Target, a PepSY domain-containing protein from Gammaproteobacteria: MVNKSILLSFLIFTGSFLWAAENKAACENISKAQAVSIAQSAIKGKALSASRSKRGDTVVYRVKVLLENGRVRTILVDGCKGQVIKVD

Starting binder, a nanobody (VHH): EVQLVESGGGVVQPGGSLRLSCAASGSISRIEIMAWYRQAPGKQRELVALIIGETVKYSADSVKGRFTISRVNAKDTVYLQMNSLRPEDTALYYCYMLIWSGGEEGDYWGQGTLVTVSS

Computed backbone of the complex, before any changes:
Amino acid sequence: MVNKSILLSFLIFTGSFLWAAENKAACENISKAQAVSIAQSAIKGKALSASRSKRGDTVVYRVKVLLENGRVRTILVDGCKGQVIKVD
Amino acid sequence: EVQLVESGGGVVQPGGSLRLSCAASGSISRIEIMAWYRQAPGKQRELVALIIGETVKYSADSVKGRFTISRVNAKDTVYLQMNSLRPEDTALYYCYMLIWSGGEEGDYWGQGTLVTVSS
Repeated sequence: MVNKSILLSFLIFTGSFLWAAENKAACENISKAQAVSIAQSAIKGKALSASRSKRGDTVVYRVKVLLENGRVRTILVDGCKGQVIKVD
Repeated sequence: EVQLVESGGGVVQPGGSLRLSCAASGSISRIEIMAWYRQAPGKQRELVALIIGETVKYSADSVKGRFTISRVNAKDTVYLQMNSLRPEDTALYYCYMLIWSGGEEGDYWGQGTLVTVSS
């Protein structure tokens, strides 16, 4: 009587625990300094500012770059993969 | 709708001074960047000075020591103090701001104010 109930509860617990652990380890976000470096590799210019915003489980960096021609561009950097998402 | 209005342009002798002002109005959440650009006849528009918050981030070499960009935190207004004016400073001066409005970030330009420096 006790063994069947314990076994079923154990399987449910282990399943739930594995799912939670896998979700928590999905992404390691890069630093603001790394995001600025990535943005400056994509577009030559002076970094003016960087801001961080959270979107779900990830961070997006908005890096403002002053180009040599005097234009200001915004580069969006994926905080998880460290890749440029968009150049405005 | 966000609008930028410049004022303070005019005619001045070499060595004179002018103070430009630019006020933003409308539905503004936050202003990220304020700057002054200028365009002389037959030339491309060039950045003169740029400020983020109260920190000056750029001044053109041709105006360093003579022009000062500033703002007051409580106001959506940027200033350009222009001293020791030279004939080559003659241009249309444009206010520029990078503004969050309605959940979007966008570039906004004034209509320009004319500065003429003539001997």

The site lies on the target's strands and combines hydrophobic residues (Leu48, Leu66, Val72) with positively charged ones (Lys46, Arg62, Lys64), alongside Ser49, Gly70, Arg71 and Thr74. Residues are numbered sequentially along each chain, without an antibody numbering scheme. All structures here are computed, and the binding outcomes are predictions drawn from them rather than measurements.

At the start, the binder's Ile33, in the CDR1 loop, rests against the target's Lys64 and Val72. From CDR2, Leu50 and Ile52 meet target Leu48, Tyr58 meets Leu66, and the Lys57 backbone hydrogen-bonds to Lys46. From CDR3, Leu98 lies against target Lys64, Trp100 lies against Arg62, and Glu105 forms salt bridges with both. In the framework, Tyr37 hydrogen-bonds to the target's Gly70 backbone and Leu47 touches Leu66.

## Trial 1

Judge the I33H, L98G variant: does predicted binding to the target drop? Yes, it drops sharply, and the starting design remains the running best. The binder's Ile33 and Leu98 both lie against target Lys64, whose long hydrocarbon stem suits greasy neighbours. With a polar ring at one position and no side chain at the other, the variant cannot be placed reliably, perhaps because that packing is gone.

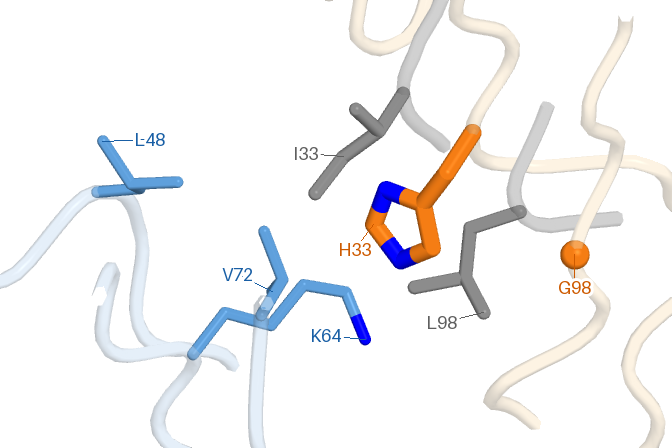
I33H and L98G beside target Leu48, Lys64 and Val72, with old side chains gray, new ones orange and target residues blue. In every panel, a dashed line is a polar contact in that particular model; only those that persist from model to model count as bonds in the text.

## Trial 2

If we swap in E32D and I52V, is the binder predicted to hold onto the target any differently? Yes, it holds on much better, and this becomes the running best. In CDR1, Glu32 has no lasting contact, whereas Asp32 grazes target Lys64. In CDR2, Ile52 sits against target Leu48, whereas Val52 only brushes Leu48 and Ser49. The shorter side chains may let the binder settle more comfortably, but such light contacts hardly explain so large a gain.

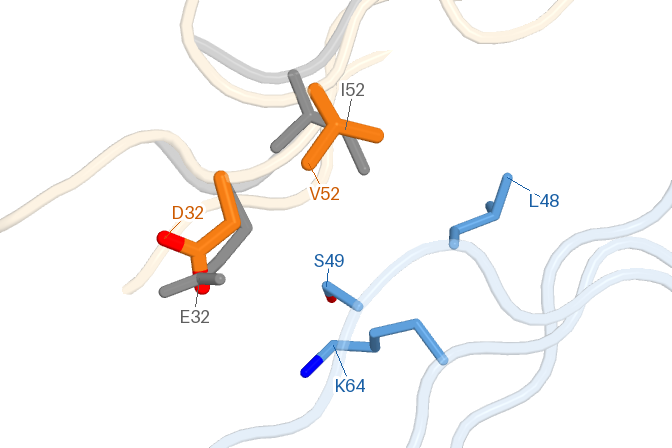
I52V and E32D with target Leu48, Ser49 and Lys64.

## Trial 3

Do R30S and D107P make this binder stickier to the target in the model? Yes, stickier, and both are carried forward. Neither position 30 in CDR1 nor 107 in CDR3 keeps contact with the target, before or after. Elsewhere, the binder's Ile33 and Lys57 gain packing against target Leu48, so the benefit may come indirectly, through loop shape.

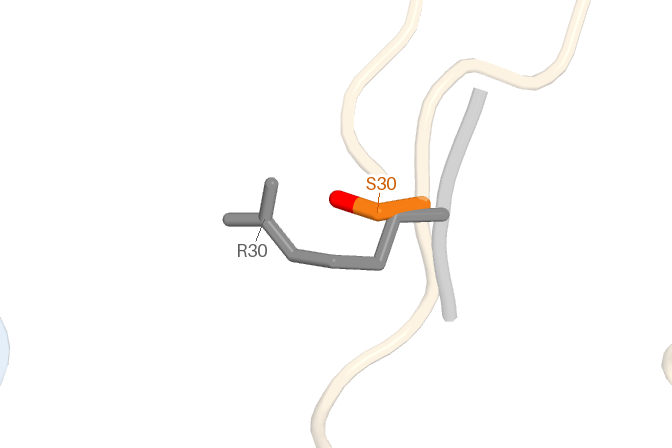
R30S, with no target residue near enough to be drawn.

## Trial 4

Is the pair V56I and L98I expected to be affinity-enhancing or affinity-reducing? Expected to be neither, so the running best stands. Position 56 in CDR2 stays clear of the target, and the binder's Ile98 lies against target Lys64 just as Leu98 does. Both mutations preserve hydrophobic character, which fits the similar result.

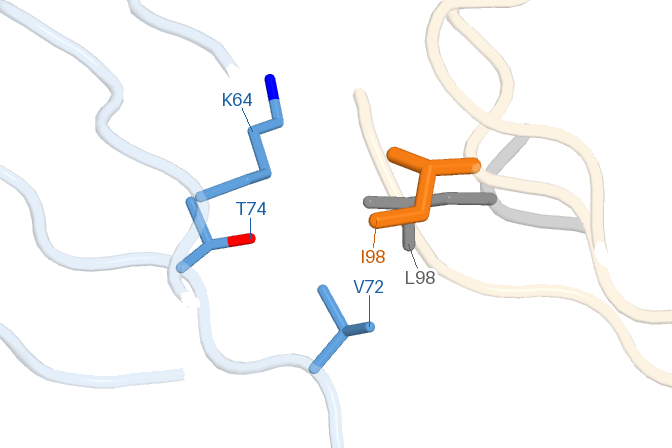
L98I with target Lys64, Val72 and Thr74.

## Trial 5

Do S29D, L98I and E104R render the binder less effective at binding the target, as modelled? No, more effective, and all three join the running best. Positions 29 in CDR1 and 104 in CDR3 remain out of contact, while binder position 98 still leans on target Lys64. The binder's Val52 now settles against target Leu48. Since L98I brings no gain alongside V56I, the two charge changes may be acting indirectly, though the contacts do not show how.

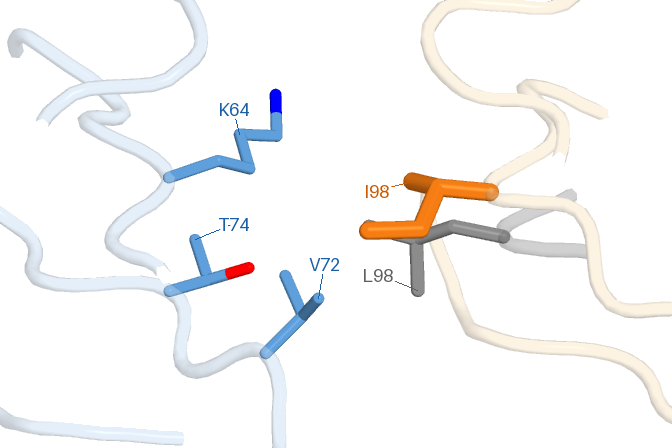
L98I beside target Lys64, Val72 and Thr74.

## Trial 6

Judge the D32N, I33R, Y58E variant: does computed binding drop? Yes, steeply, and the variant is set aside. In the running best, the binder's Asp32 now hydrogen-bonds to target Ser49 and forms a salt bridge with Lys64, while Ile33 nestles against Leu48 and Lys64, and Tyr58 against Leu66. The mutations remove that negative charge and put charges into two hydrophobic contacts. Any of these could explain why no dependable binding arrangement emerges.

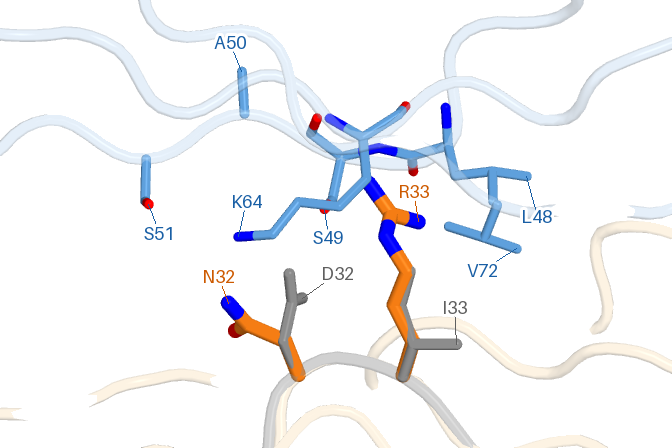
I33R and D32N laid onto the earlier design's pose, near target Leu48, Ser49, Lys64 and Val72.

## Trial 7

If we swap in D32Q and I98E, does the modelled hold on the target change? Yes, the binder loses hold, so neither mutation is kept. Its Gln32 touches target Lys64 but lacks both Asp32's salt bridge and its hydrogen bond to Ser49. Glu98 trades packing against Lys64 for a salt bridge, while the binder's Ile33 and Val52 lose touch with target Leu48. A new charge pair apparently does not make up for these losses.

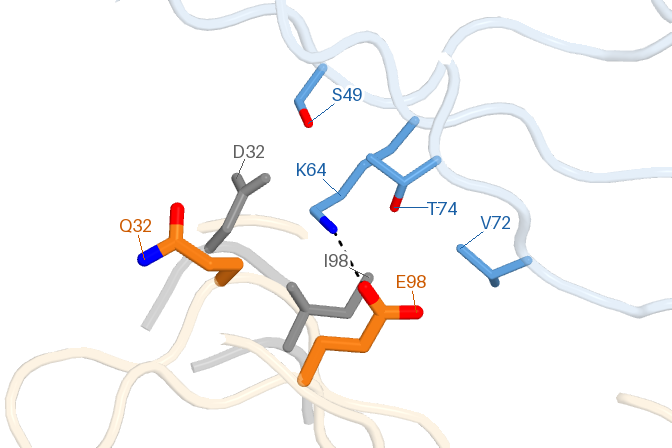
I98E and D32Q with target Ser49, Lys64, Val72 and Thr74.

## Trial 8

Are D32W and I33V predicted to make this binder stickier? No, far less sticky, and the running best stays. Bulky, neutral tryptophan cannot reproduce the charge pairing of the binder's Asp32 with target Lys64, and valine offers less surface than Ile33 to Leu48 and Lys64. The model finds no convincing placement, possibly because this stretch of CDR1 needs a close fit.

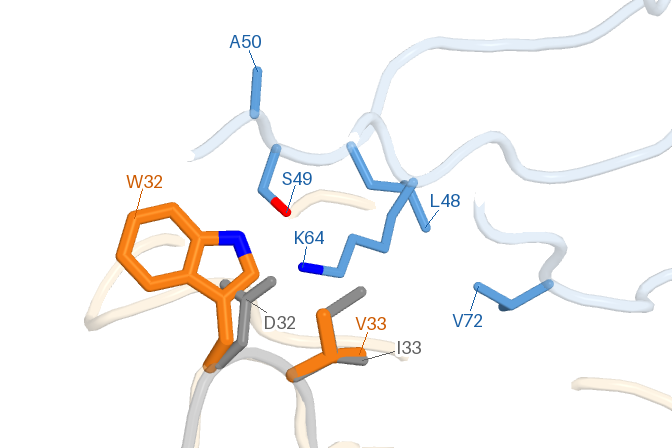
I33V and D32W laid onto the earlier design's pose, near target Leu48, Ser49, Lys64 and Val72.

## Trial 9

Is the combination L50N, V52A and Y58F expected to enhance or reduce affinity? Expected to reduce it greatly, so it is dropped. The binder's Leu50 and Val52 cover target Leu48, and Tyr58 meets Leu66. Polar asparagine and small alanine would offer Leu48 less hydrophobic surface, while phenylalanine keeps the ring but lacks the hydroxyl. The variant's position on the target is uncertain, with poorer coverage of Leu48 a plausible cause.

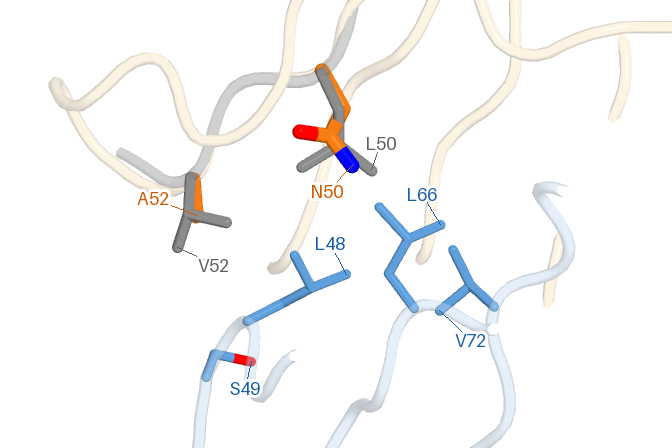
L50N and V52A laid onto the earlier design's pose, near target Leu48, Ser49, Leu66 and Val72.

## Trial 10

Do Y58I and Y96N render the binder less effective in the prediction? Yes, much less effective, and neither is kept. The binder's Ile58 retains tyrosine's contact with target Leu66 and also reaches Lys46. In CDR3, Tyr96 rests on target Val72 in the running best, but the smaller Asn96 falls away. Losing the two broad aromatic rings may outweigh the added contact.

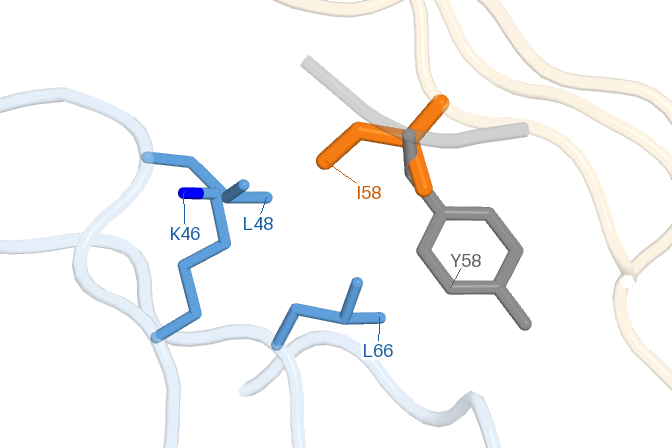
Y58I with target Lys46, Leu48 and Leu66.

## Trial 11

Judge the K57W, Y96H variant: does predicted binding drop? Yes, it drops, leaving the running best unchanged. The binder's Trp57 lies against target Lys46 and Leu48, but Lys57's backbone hydrogen bond to Lys46 disappears. Tryptophan has the same backbone groups, so the loop has probably shifted. His96 also gives up tyrosine's contact with target Val72, although the binder's Ile98 now reaches that residue.

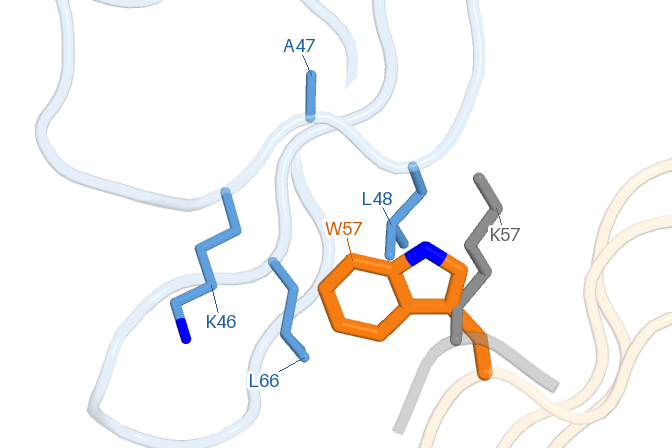
K57W with target Lys46, Ala47, Leu48 and Leu66.

## Trial 12

If we swap in L50K and E105P, is the binder expected to hold on any differently? Yes, it loses hold by a wide margin, and the variant is discarded. Lysine brings a charge to where the binder's Leu50 meets hydrophobic target Leu48. Proline removes Glu105's salt bridges to target Arg62 and Lys64 and constrains the backbone. Either could account for the lack of a trustworthy modelled complex.

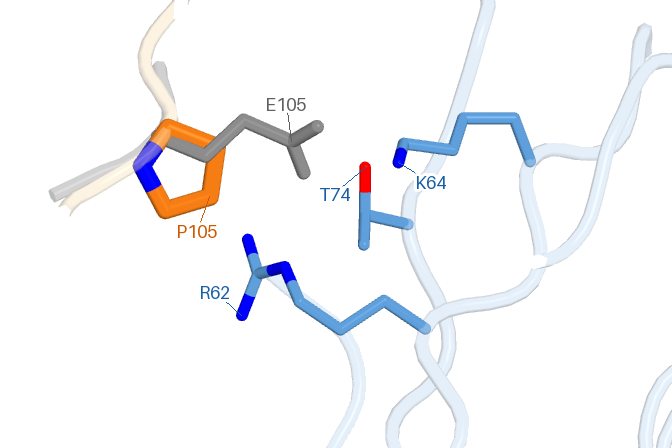
E105P laid onto the earlier design's pose, near target Arg62, Lys64 and Thr74.

## Trial 13

Do I33F, L50I and W100G make this binder stickier, by prediction? No, far less sticky, so the running best stands. The binder's Ile33 and Leu50 both meet target Leu48, and their replacements stay hydrophobic but differ in shape. Glycine removes the ring that Trp100 lays against target Arg62. With no reliable fit to inspect, altered shape and the missing ring both remain possible causes.

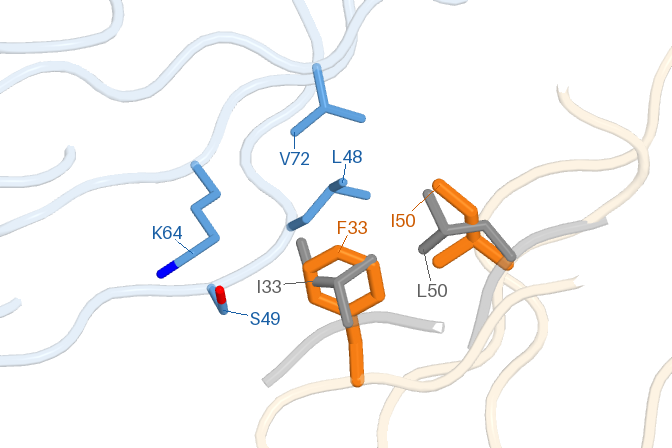
I33F and L50I with target Leu48, Ser49, Lys64 and Val72.

## Trial 14

Are V52L, I98M and R104E together expected to be affinity-enhancing or affinity-reducing? Expected to be reducing, and none is carried forward. The binder's Leu52 merely skims target Leu48 and Ser49, where Val52 sits firmly against Leu48. Met98 keeps the contact with target Lys64, and position 104 still has none. Although the binder's Tyr37 gains packing against target Gly70, Asp32 loses its hydrogen bond to Ser49 and Ile33 leaves Leu48. The larger residue at 52 may be nudging CDR1 away.

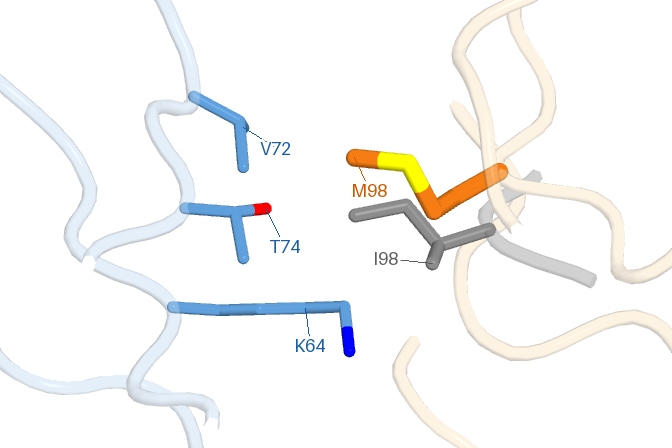
I98M with target Lys64, Val72 and Thr74.

## Trial 15

Do I98L and E105R render the binder less effective at binding, as computed? Yes, far less effective, so both are dropped. The binder's Ile98 and Glu105 both engage target Lys64, but the variant has no credible placement. Leu98 is accommodated in earlier designs, making Arg105 the likelier cause: it puts a positive charge where glutamate pairs with the target's positive Arg62 and Lys64.

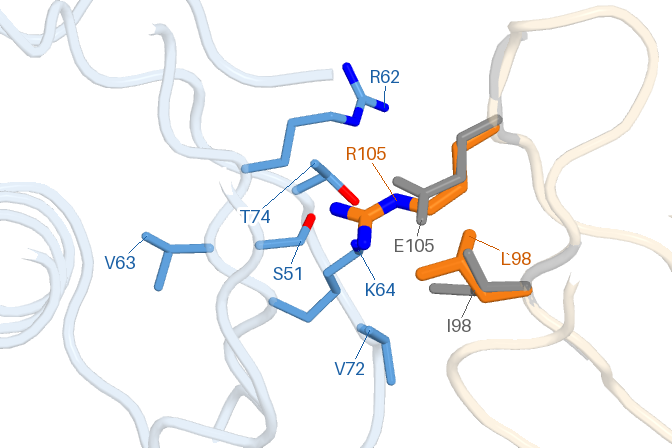
E105R and I98L laid onto the earlier design's pose, near target Arg62, Lys64, Val72 and Thr74.

## Trial 16

Judge the D32E, V52I variant: does modelled binding drop? Yes, it drops, and the running best is retained. These mutations reverse trial 2. The binder's Glu32 keeps the salt bridge with target Lys64 but loses the hydrogen bond to Ser49. Ile52 still meets target Leu48, while Ile33 no longer does. The shorter pair again fares better, suggesting that reach matters as well as chemistry.

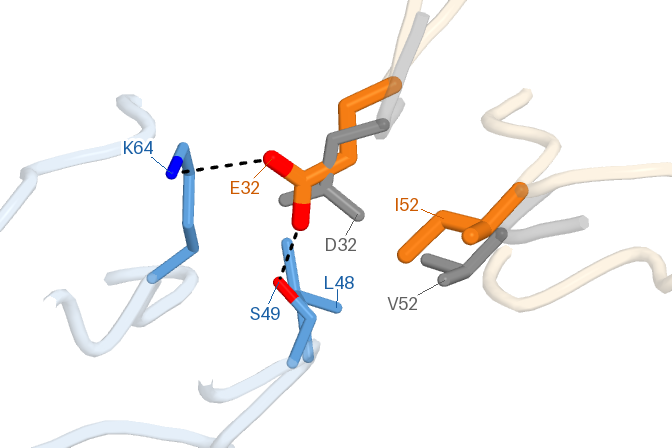
D32E and V52I with target Leu48, Ser49 and Lys64.

## Trial 17

If we swap in I33M, Y96F and E105N, does the predicted hold change? Yes, it weakens greatly, and the variant is not kept. Flexible methionine replaces the binder's branched Ile33 against target Leu48 and Lys64, and Tyr96 loses its hydroxyl beside target Val72. Neutral Asn105 cannot form glutamate's salt bridges with target Arg62 and Lys64. No well-defined complex results, and the lost charge is a plausible contributor.

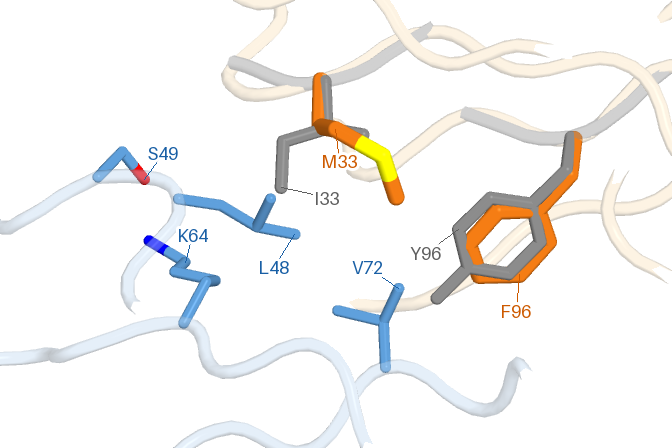
I33M and Y96F laid onto the earlier design's pose, near target Leu48, Ser49, Lys64 and Val72.

## The design and its target

The overall best comes from trial 5 and carries S29D, R30S, E32D, I52V, L98I, E104R and D107P. It is predicted to bind far better than the start, with a confidently modelled interface.

Final binder: EVQLVESGGGVVQPGGSLRLSCAASGSIDSIDIMAWYRQAPGKQRELVALIVGETVKYSADSVKGRFTISRVNAKDTVYLQMNSLRPEDTALYYCYMIIWSGGREGPYWGQGTLVTVSS

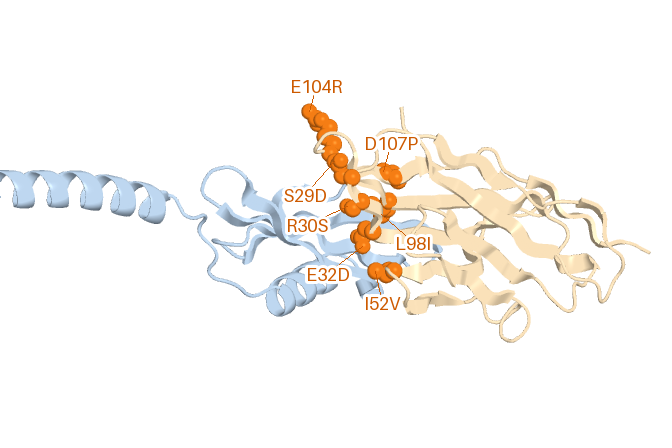
The whole final complex, with the target pale blue, the binder pale orange and side chains that differ from the start as orange spheres.

Every trial changes several residues, so preferences at single positions are inferences. The predictions favor acidic side chains facing the target's positive patch: a short Asp32 that reaches both Ser49 and Lys64, and Glu105 bridging Arg62 and Lys64. They also favor closely fitted hydrophobic residues around target Leu48, namely the binder's Ile33, Leu50 and compact Val52, with isoleucine or leucine at 98 along target Lys64.

Aromatic rings complete the favored interface, with the binder's Tyr58 against target Leu66, Tyr96 against Val72 and Trp100 against Arg62. The binder's Lys57 and Tyr37 supply hydrogen bonds to target Lys46 and Gly70, and its Leu47 adds packing against Leu66.

The changes to avoid, on these predictions, are removing or reversing the binder's charges at 32 and 105, putting polar or charged groups into the hydrophobic contacts, enlarging 32 and 52, and giving up the aromatic rings. Even conservative replacements at 33 and 50 appear only in variants that fare far worse, so the predictions favor preserving shape there as well as hydrophobicity.